# Reshaping a minibinder for a CopG-like protein

A lone histidine sits just beyond the long strand of the target, a CopG-like ribbon-helix-helix domain-containing protein from Nostocales. The starting design, an 84-residue minibinder, rested against this histidine, flanked the strand with two of its own, and laid two helices over the target's helical surface.

Target sequence: MDNVMEMQDEFENMTERADRYQITVTLSKKTHDQLRVIADWKEIPMATLVRQIIEREQESPAFGNLYKRALSKE

Starting binder: SRPIDIEVDEDDLSDAAAERAALRLARRLIEEEGASAGVVGLAIATTLAIYRVARLLRRLSGDEEAAEERMTITIDWEVPEENQ

Predicted complex (target, then binder):
């Protein structure tokens, strides 16, 4: 049960409820292949590239505004 | 265990379309699945990011091909419960 990552694992134990989520993004083959080329240039997996793009978006004002709207009832 | 499906409408990659798609998905996740704030945030950010990237890539290619083939990218993401 316990290990060096206990603090993270305590969070992870509560996070066992916060679940791992699978996100599927459906794109045209052309767009998909373009992302693959970029990922290959960066020498990272495509999923990692997309994750980085998502993380950057989380810092944008557009995200913040929509996030607040979604969590507020209509 | 709870897949989040995001389908990009390559016929309309405007910011308005991205925002509509993001809010629609977020509300569905809240109302139908009881999704946490963190999951909702992830869904919104993913939708906005992908629409923006698709729009950029479309402009770089200069062509609108008949995009009949669709492909998916699967991302596994851990969302801490504290991120509401």
């Amino acid at each position: 049960m316990d290990n060096v990552m206990e603090m993270q694992d305590e969070f992870e134990n509560m996070t066992e409820r916060a679940d791992r989520y699978q996100i599927t993004v459906t794109l045209s083959k052309k767009t998909h292949d373009q992302l693959r080329v970029i990922a290959d240039w960066k020498e990272i997996p495509m999923a990692t590239l997309v994750r980085q793009i998502i993380e950057r978006e989380q810092e944008s004002p557009a995200f913040g505004n929509l996030y607040k709207r979604a969590l507020s009832k209509e | 265990s709870r897949p989040i499906d995001i389908e990009v409408d390559e016929d309309d990659l405007s910011d308005a379309a991205a925002e509509r798609a993001a809010l629609r998905l977020a509300r569905r996740l809240i109302e139908e699945e009881g999704a946490s704030a963190g999951v909702v945030g992830l869904a919104i950010a993913t939708t906005l990011a992908i629409y923006r990237v698709a729009r950029l890539l479309r402009r770089l290619s200069g062509d609108e091909e008949a995009a009949e083939e669709r492909m998916t990218i699967t991302i596994d993401w851990e969302v801490p419960e504290e991120n509401q």

All structures and binding outcomes here were computed, not measured. Each mutant was compared with the working design, the best found up to that point.

## 1. I6S+A49Y+A67T

I6S+A49Y+A67T came out far behind the starting design in the prediction. Binder Ala49, on the second helix, had nestled against target Ile53, Ile54 and Glu57, where tyrosine may not fit. The mutant could not be placed reliably, however, so the strand change at 6 or the loop change at 67 could also be responsible.

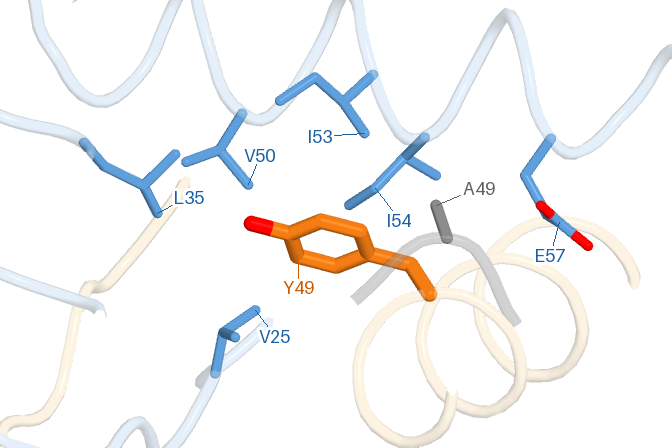
A49Y near target Ile53, Ile54 and Glu57, with the old side chain gray, the new one orange and target residues blue. Here and below, any dashes link polar atoms that lie close in one sampled model; the discussion ignores those that don't recur across predictions.

## 2. L57D+M71H+V79L

L57D+M71H+V79L was a poorer predicted binder. Aspartate at binder position 57 traded nonpolar packing with target Leu35 for a hydrogen bond to Thr31, possibly a bad bargain. Both strand changes preserved their contacts, but binder Val8 lost its backbone pairing with target Thr26.

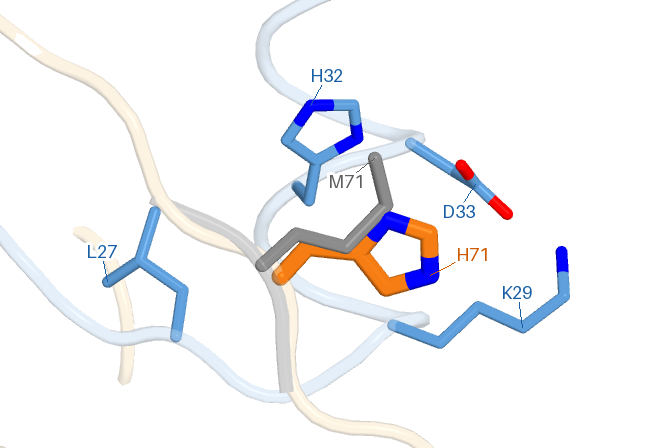
M71H beside target Leu27, Lys29 and His32.

## 3. R27T+I44T+E78Y

R27T+I44T+E78Y scored about level and was not kept. Binder position 27 lost its salt bridge to target Glu74, and the smaller Thr44 no longer reached target Tyr67. A new hydrogen bond from binder Tyr78 to target Arg20 may have helped compensate.

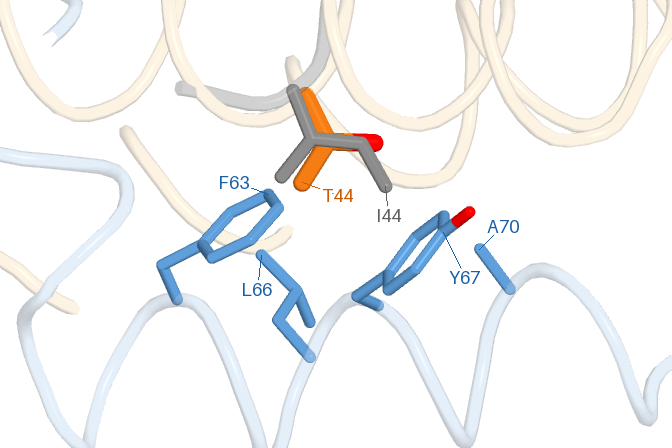
I44T facing target Phe63, Leu66 and Tyr67.

## 4. I50M+I75L+E81A

I50M+I75L+E81A was expected to be a stronger binder and became the working design. On the second helix, Met50 kept target Val25 and exchanged Leu27 for Val50. On the second strand, Leu75 added target Ala47, while the binder's Ala81 loosened its contact with target Ala18. A closer hydrophobic fit is plausible, though no change was tested alone.

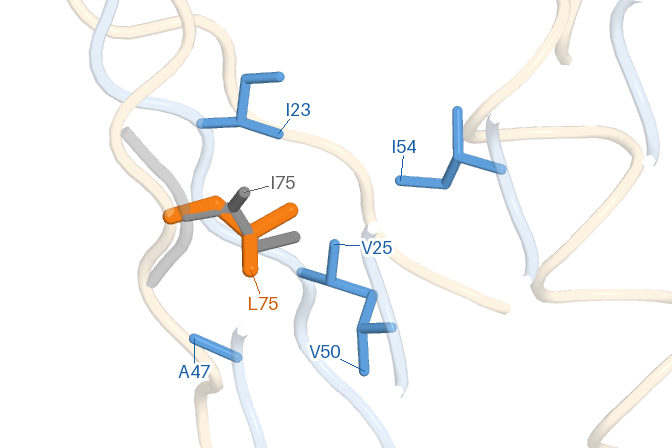
I75L among target Ile23, Ala47 and Val50.

## 5. I30R+M71R+E78L

I30R+M71R+E78L came out ahead in the prediction, and all three changes were carried forward. Binder Arg30 reached target Leu71, Leu78 stayed against target Arg20, and Ala81 gained backbone pairing with target Arg17. Binder Arg71 retained methionine's contacts despite the like charge of target Lys29, perhaps because arginine's long carbon stem can also pack.

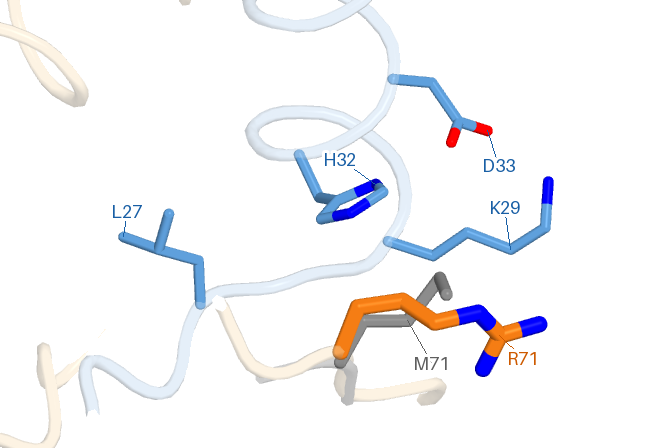
M71R next to target Lys29, His32 and Asp33.

## 6. I6L+V39E+I44R

By the score, I6L+V39E+I44R was far inferior. Binder Leu6 kept its strand pairing and Glu39 still met target Tyr21, but Arg44 largely withdrew from target Phe63, Leu66 and Tyr67. The binder's first helix also lost Leu66, suggesting that this nonpolar patch accommodated a charge poorly.

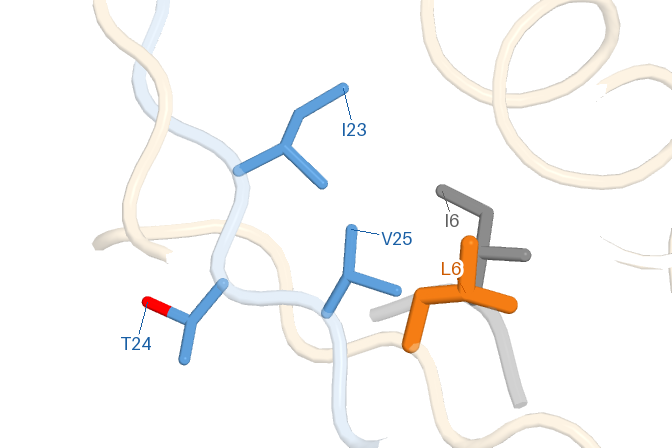
I6L alongside target Ile23, Thr24 and Val25.

## 7. R27Y+L48R+R70E

The prediction hardly moved with R27Y+L48R+R70E, so the working design stood. Binder Arg48 gave up target Phe63 but formed a salt bridge with Glu57. Binder Tyr27 gained target Ala70, whereas Glu70 lost a hydrogen bond to target Thr26. These exchanges may have cancelled out.

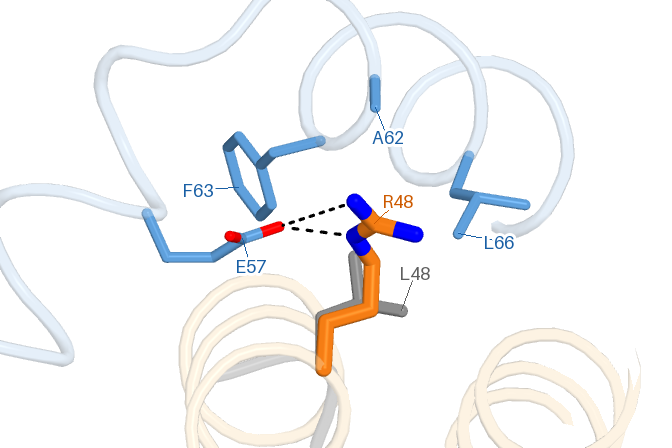
L48R near target Glu57, Phe63 and Leu66.

## 8. A45L+R71L+I73A

A45L+R71L+I73A was expected to be a much weaker binder. Binder Ile73 had filled the space among target Leu27, His32, Met46 and Val50, which alanine is probably too short to do. Strand pairing vanished at both 71 and 73, and broader packing by binder Leu45 did not rescue the mutant.

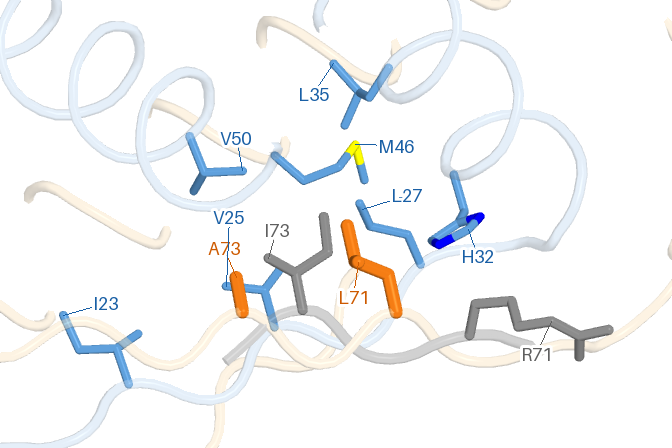
R71L and I73A among target Leu27, His32, Met46 and Val50.

## 9. E19D+A22V+L78K

E19D+A22V+L78K fell behind in the prediction. Shortening binder Glu19 removed its salt bridge to target Arg69, and Lys78 drew away from target Arg20, perhaps through charge repulsion. Binder Val22 gained packing with target Leu66, apparently too little to compensate.

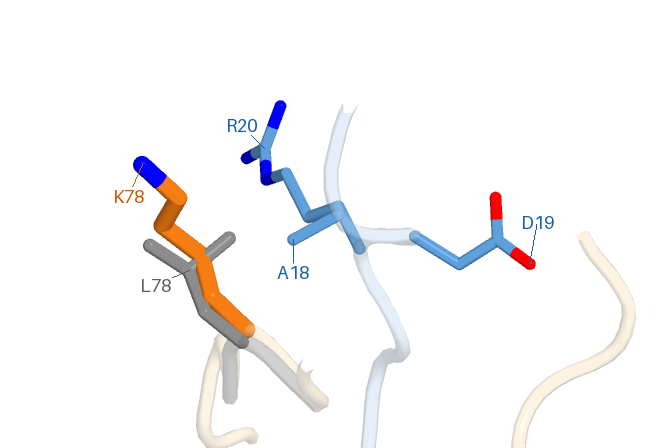
L78K beside target Ala18, Asp19 and Arg20.

## 10. E10W+D63F+T74F

E10W+D63F+T74F made a far poorer predicted binder. In the binder's loops, position 10 lost hydrogen bonds to target Ser28 and Thr31, and position 63 lost its salt bridge to target Lys30. Binder Phe74 still met target Gln22. Binder Val8 came unpaired, possibly displaced by the bulky tryptophan.

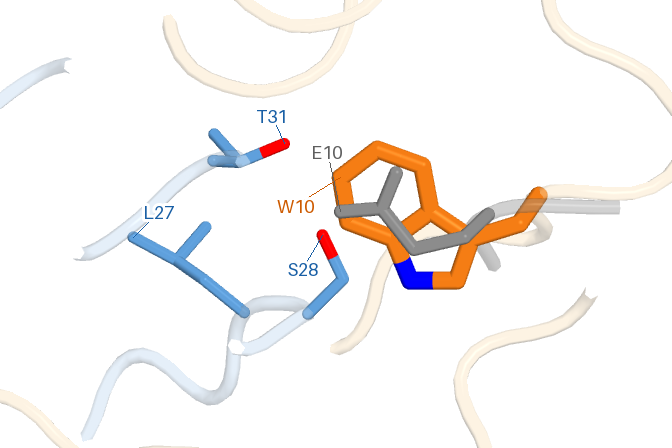
E10W near target Leu27, Ser28 and Thr31.

## 11. R30S+A49I+L75R

The score placed R30S+A49I+L75R far below the working design. Binder Arg75 lost packing with target Ile23 and Val50 and approached target Arg51, a likely source of repulsion. Binder Ser30 let go of target Leu71, while Ile49 kept alanine's partners but may have crowded them.

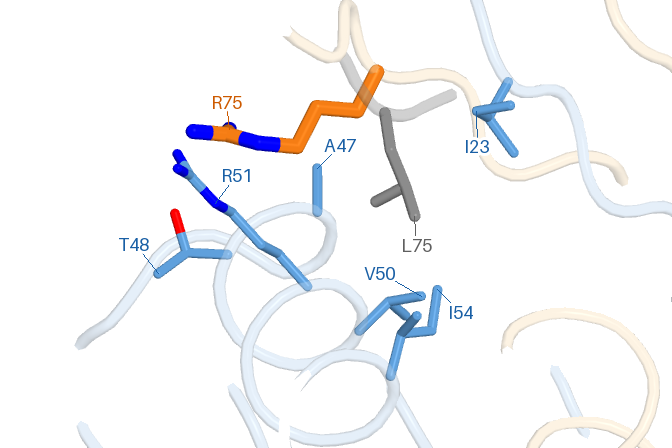
L75R among target Ile23, Ala47, Val50 and Arg51.

## 12. A49G+V53A+L75I

A49G+V53A+L75I was predicted to bind about equally well and was not adopted. The smaller residues on the binder's second helix only grazed target Ile53, while Ile75 preserved leucine's contacts. The contacts do not explain why the lost packing cost so little.

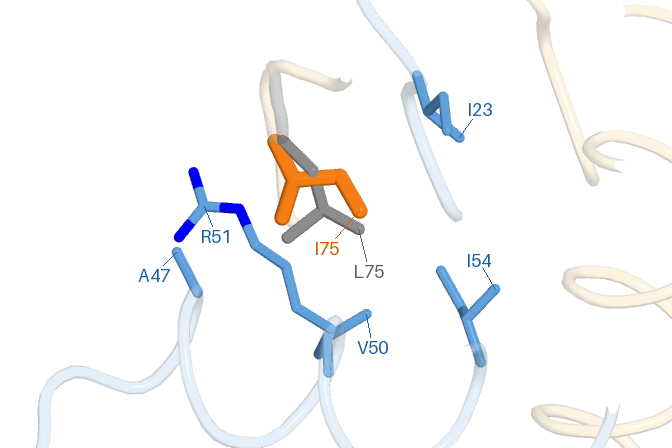
L75I facing target Ile23, Ala47 and Val50.

## 13. I4M+A22Y+T74L

I4M+A22Y+T74L was greatly inferior by the score. Binder Met4 and Leu74 held their strand contacts, yet binder Glu19, Leu23 and Ile44 all lost target Leu66. The large Tyr22 only brushed that leucine, but it may have disturbed the binder's helices.

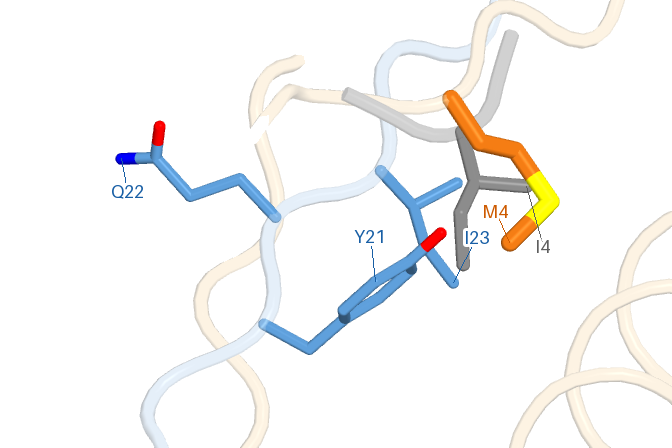
I4M alongside target Tyr21, Gln22 and Ile23.

## 14. T74V+L78W+A81N

T74V+L78W+A81N roughly tied with the working design in the prediction and was set aside. Binder Val74 and Asn81 kept the existing contacts, while Trp78 spread over target Thr15, Ala18, Asp19 and Arg20. Covering more of this mostly polar stretch brought no evident benefit.

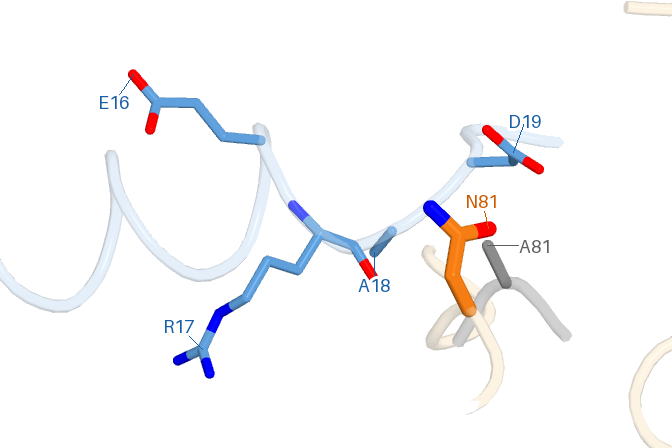
A81N near target Arg17, Ala18 and Asp19.

## 15. I4V+E10I+D76E

I4V+E10I+D76E left the score essentially unchanged and was not retained. Binder Val4 and Glu76 maintained their backbone hydrogen bonds. Binder Ile10 lost the hydrogen bonds to target Ser28 and Thr31, suggesting that their loss alone did not explain mutant 10.

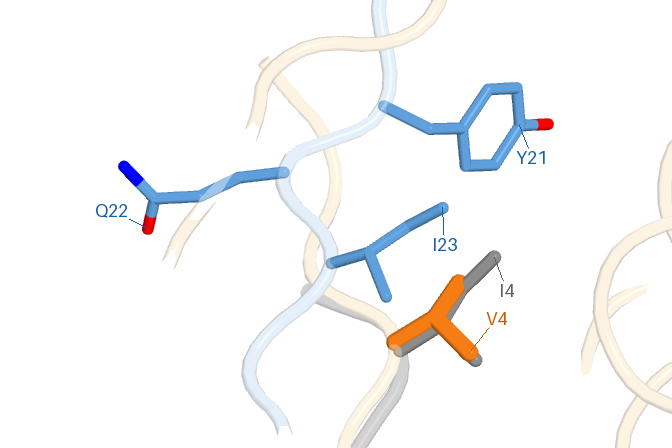
I4V beside target Tyr21, Gln22 and Ile23.

## 16. A22V+L42F+A67M

A22V+L42F+A67M was expected to be a weaker binder. Binder Phe42 met target Ile23 just as leucine had, and Met67 only skimmed target Ser28. Binder Val22 gained target Leu66 as Ile44 lost it, and Met50 lost target Ile53, so added bulk may have shifted the second helix.

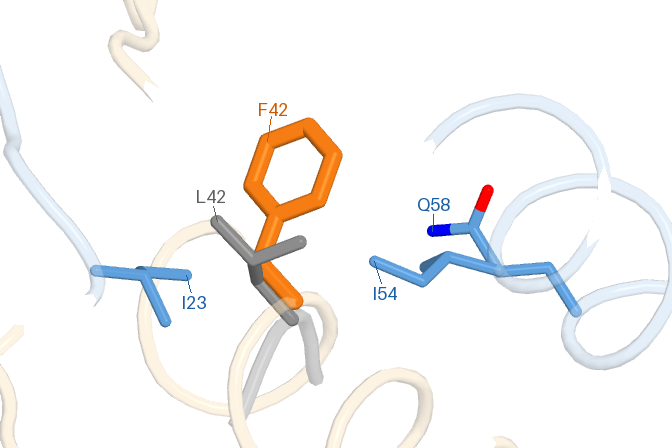
L42F near target Ile23, Ile54 and Gln58.

## What this target wants from a binder

The best predicted binder was mutant 5, which differed from the start by I30R+I50M+M71R+I75L+E78L+E81A and had a confidently modelled interface.

Final binder: SRPIDIEVDEDDLSDAAAERAALRLARRLREEEGASAGVVGLAIATTLAMYRVARLLRRLSGDEEAAEERRTITLDWLVPAENQ

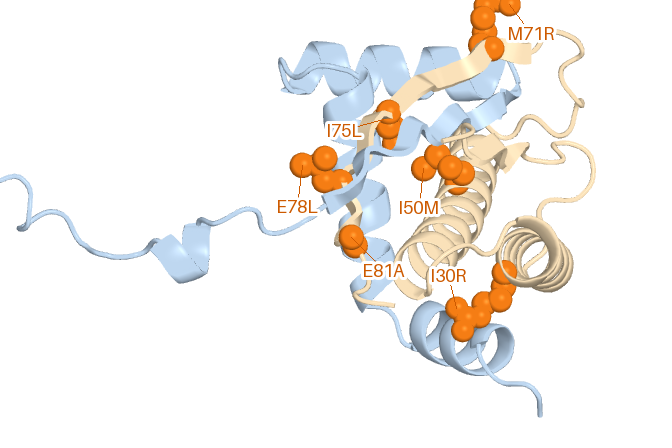
The final complex, with the target pale blue, the binder pale orange and side chains that differ from the start as orange spheres.

Because changes came in groups, preferences at single positions are inferences. The predictions favor backbone pairing along both edges of the target's strand, through binder positions 4, 6 and 8 on one side and the odd positions from 69 to 81 on the other. They favor substantial hydrophobic side chains along that second edge: isoleucine at 73, leucine or isoleucine at 75, and presumably Trp77, which was never varied.

On the binder's helices, the predictions favor a small residue at 49, methionine at 50, leucine at 57, and uncharged side chains at 23 and 44 covering target Leu66. Charges appear best placed opposite a partner, as binder Glu19, Arg52 and Asp63 were with target Arg69, Glu57 and Lys30, respectively.

The predictions argue against arginine at binder positions 44 or 75, alanine at 73, and extra bulk at 22 or 49. Every mutant that unpaired binder Val8 or lost packing with target Leu66 scored worse, whatever contacts it gained.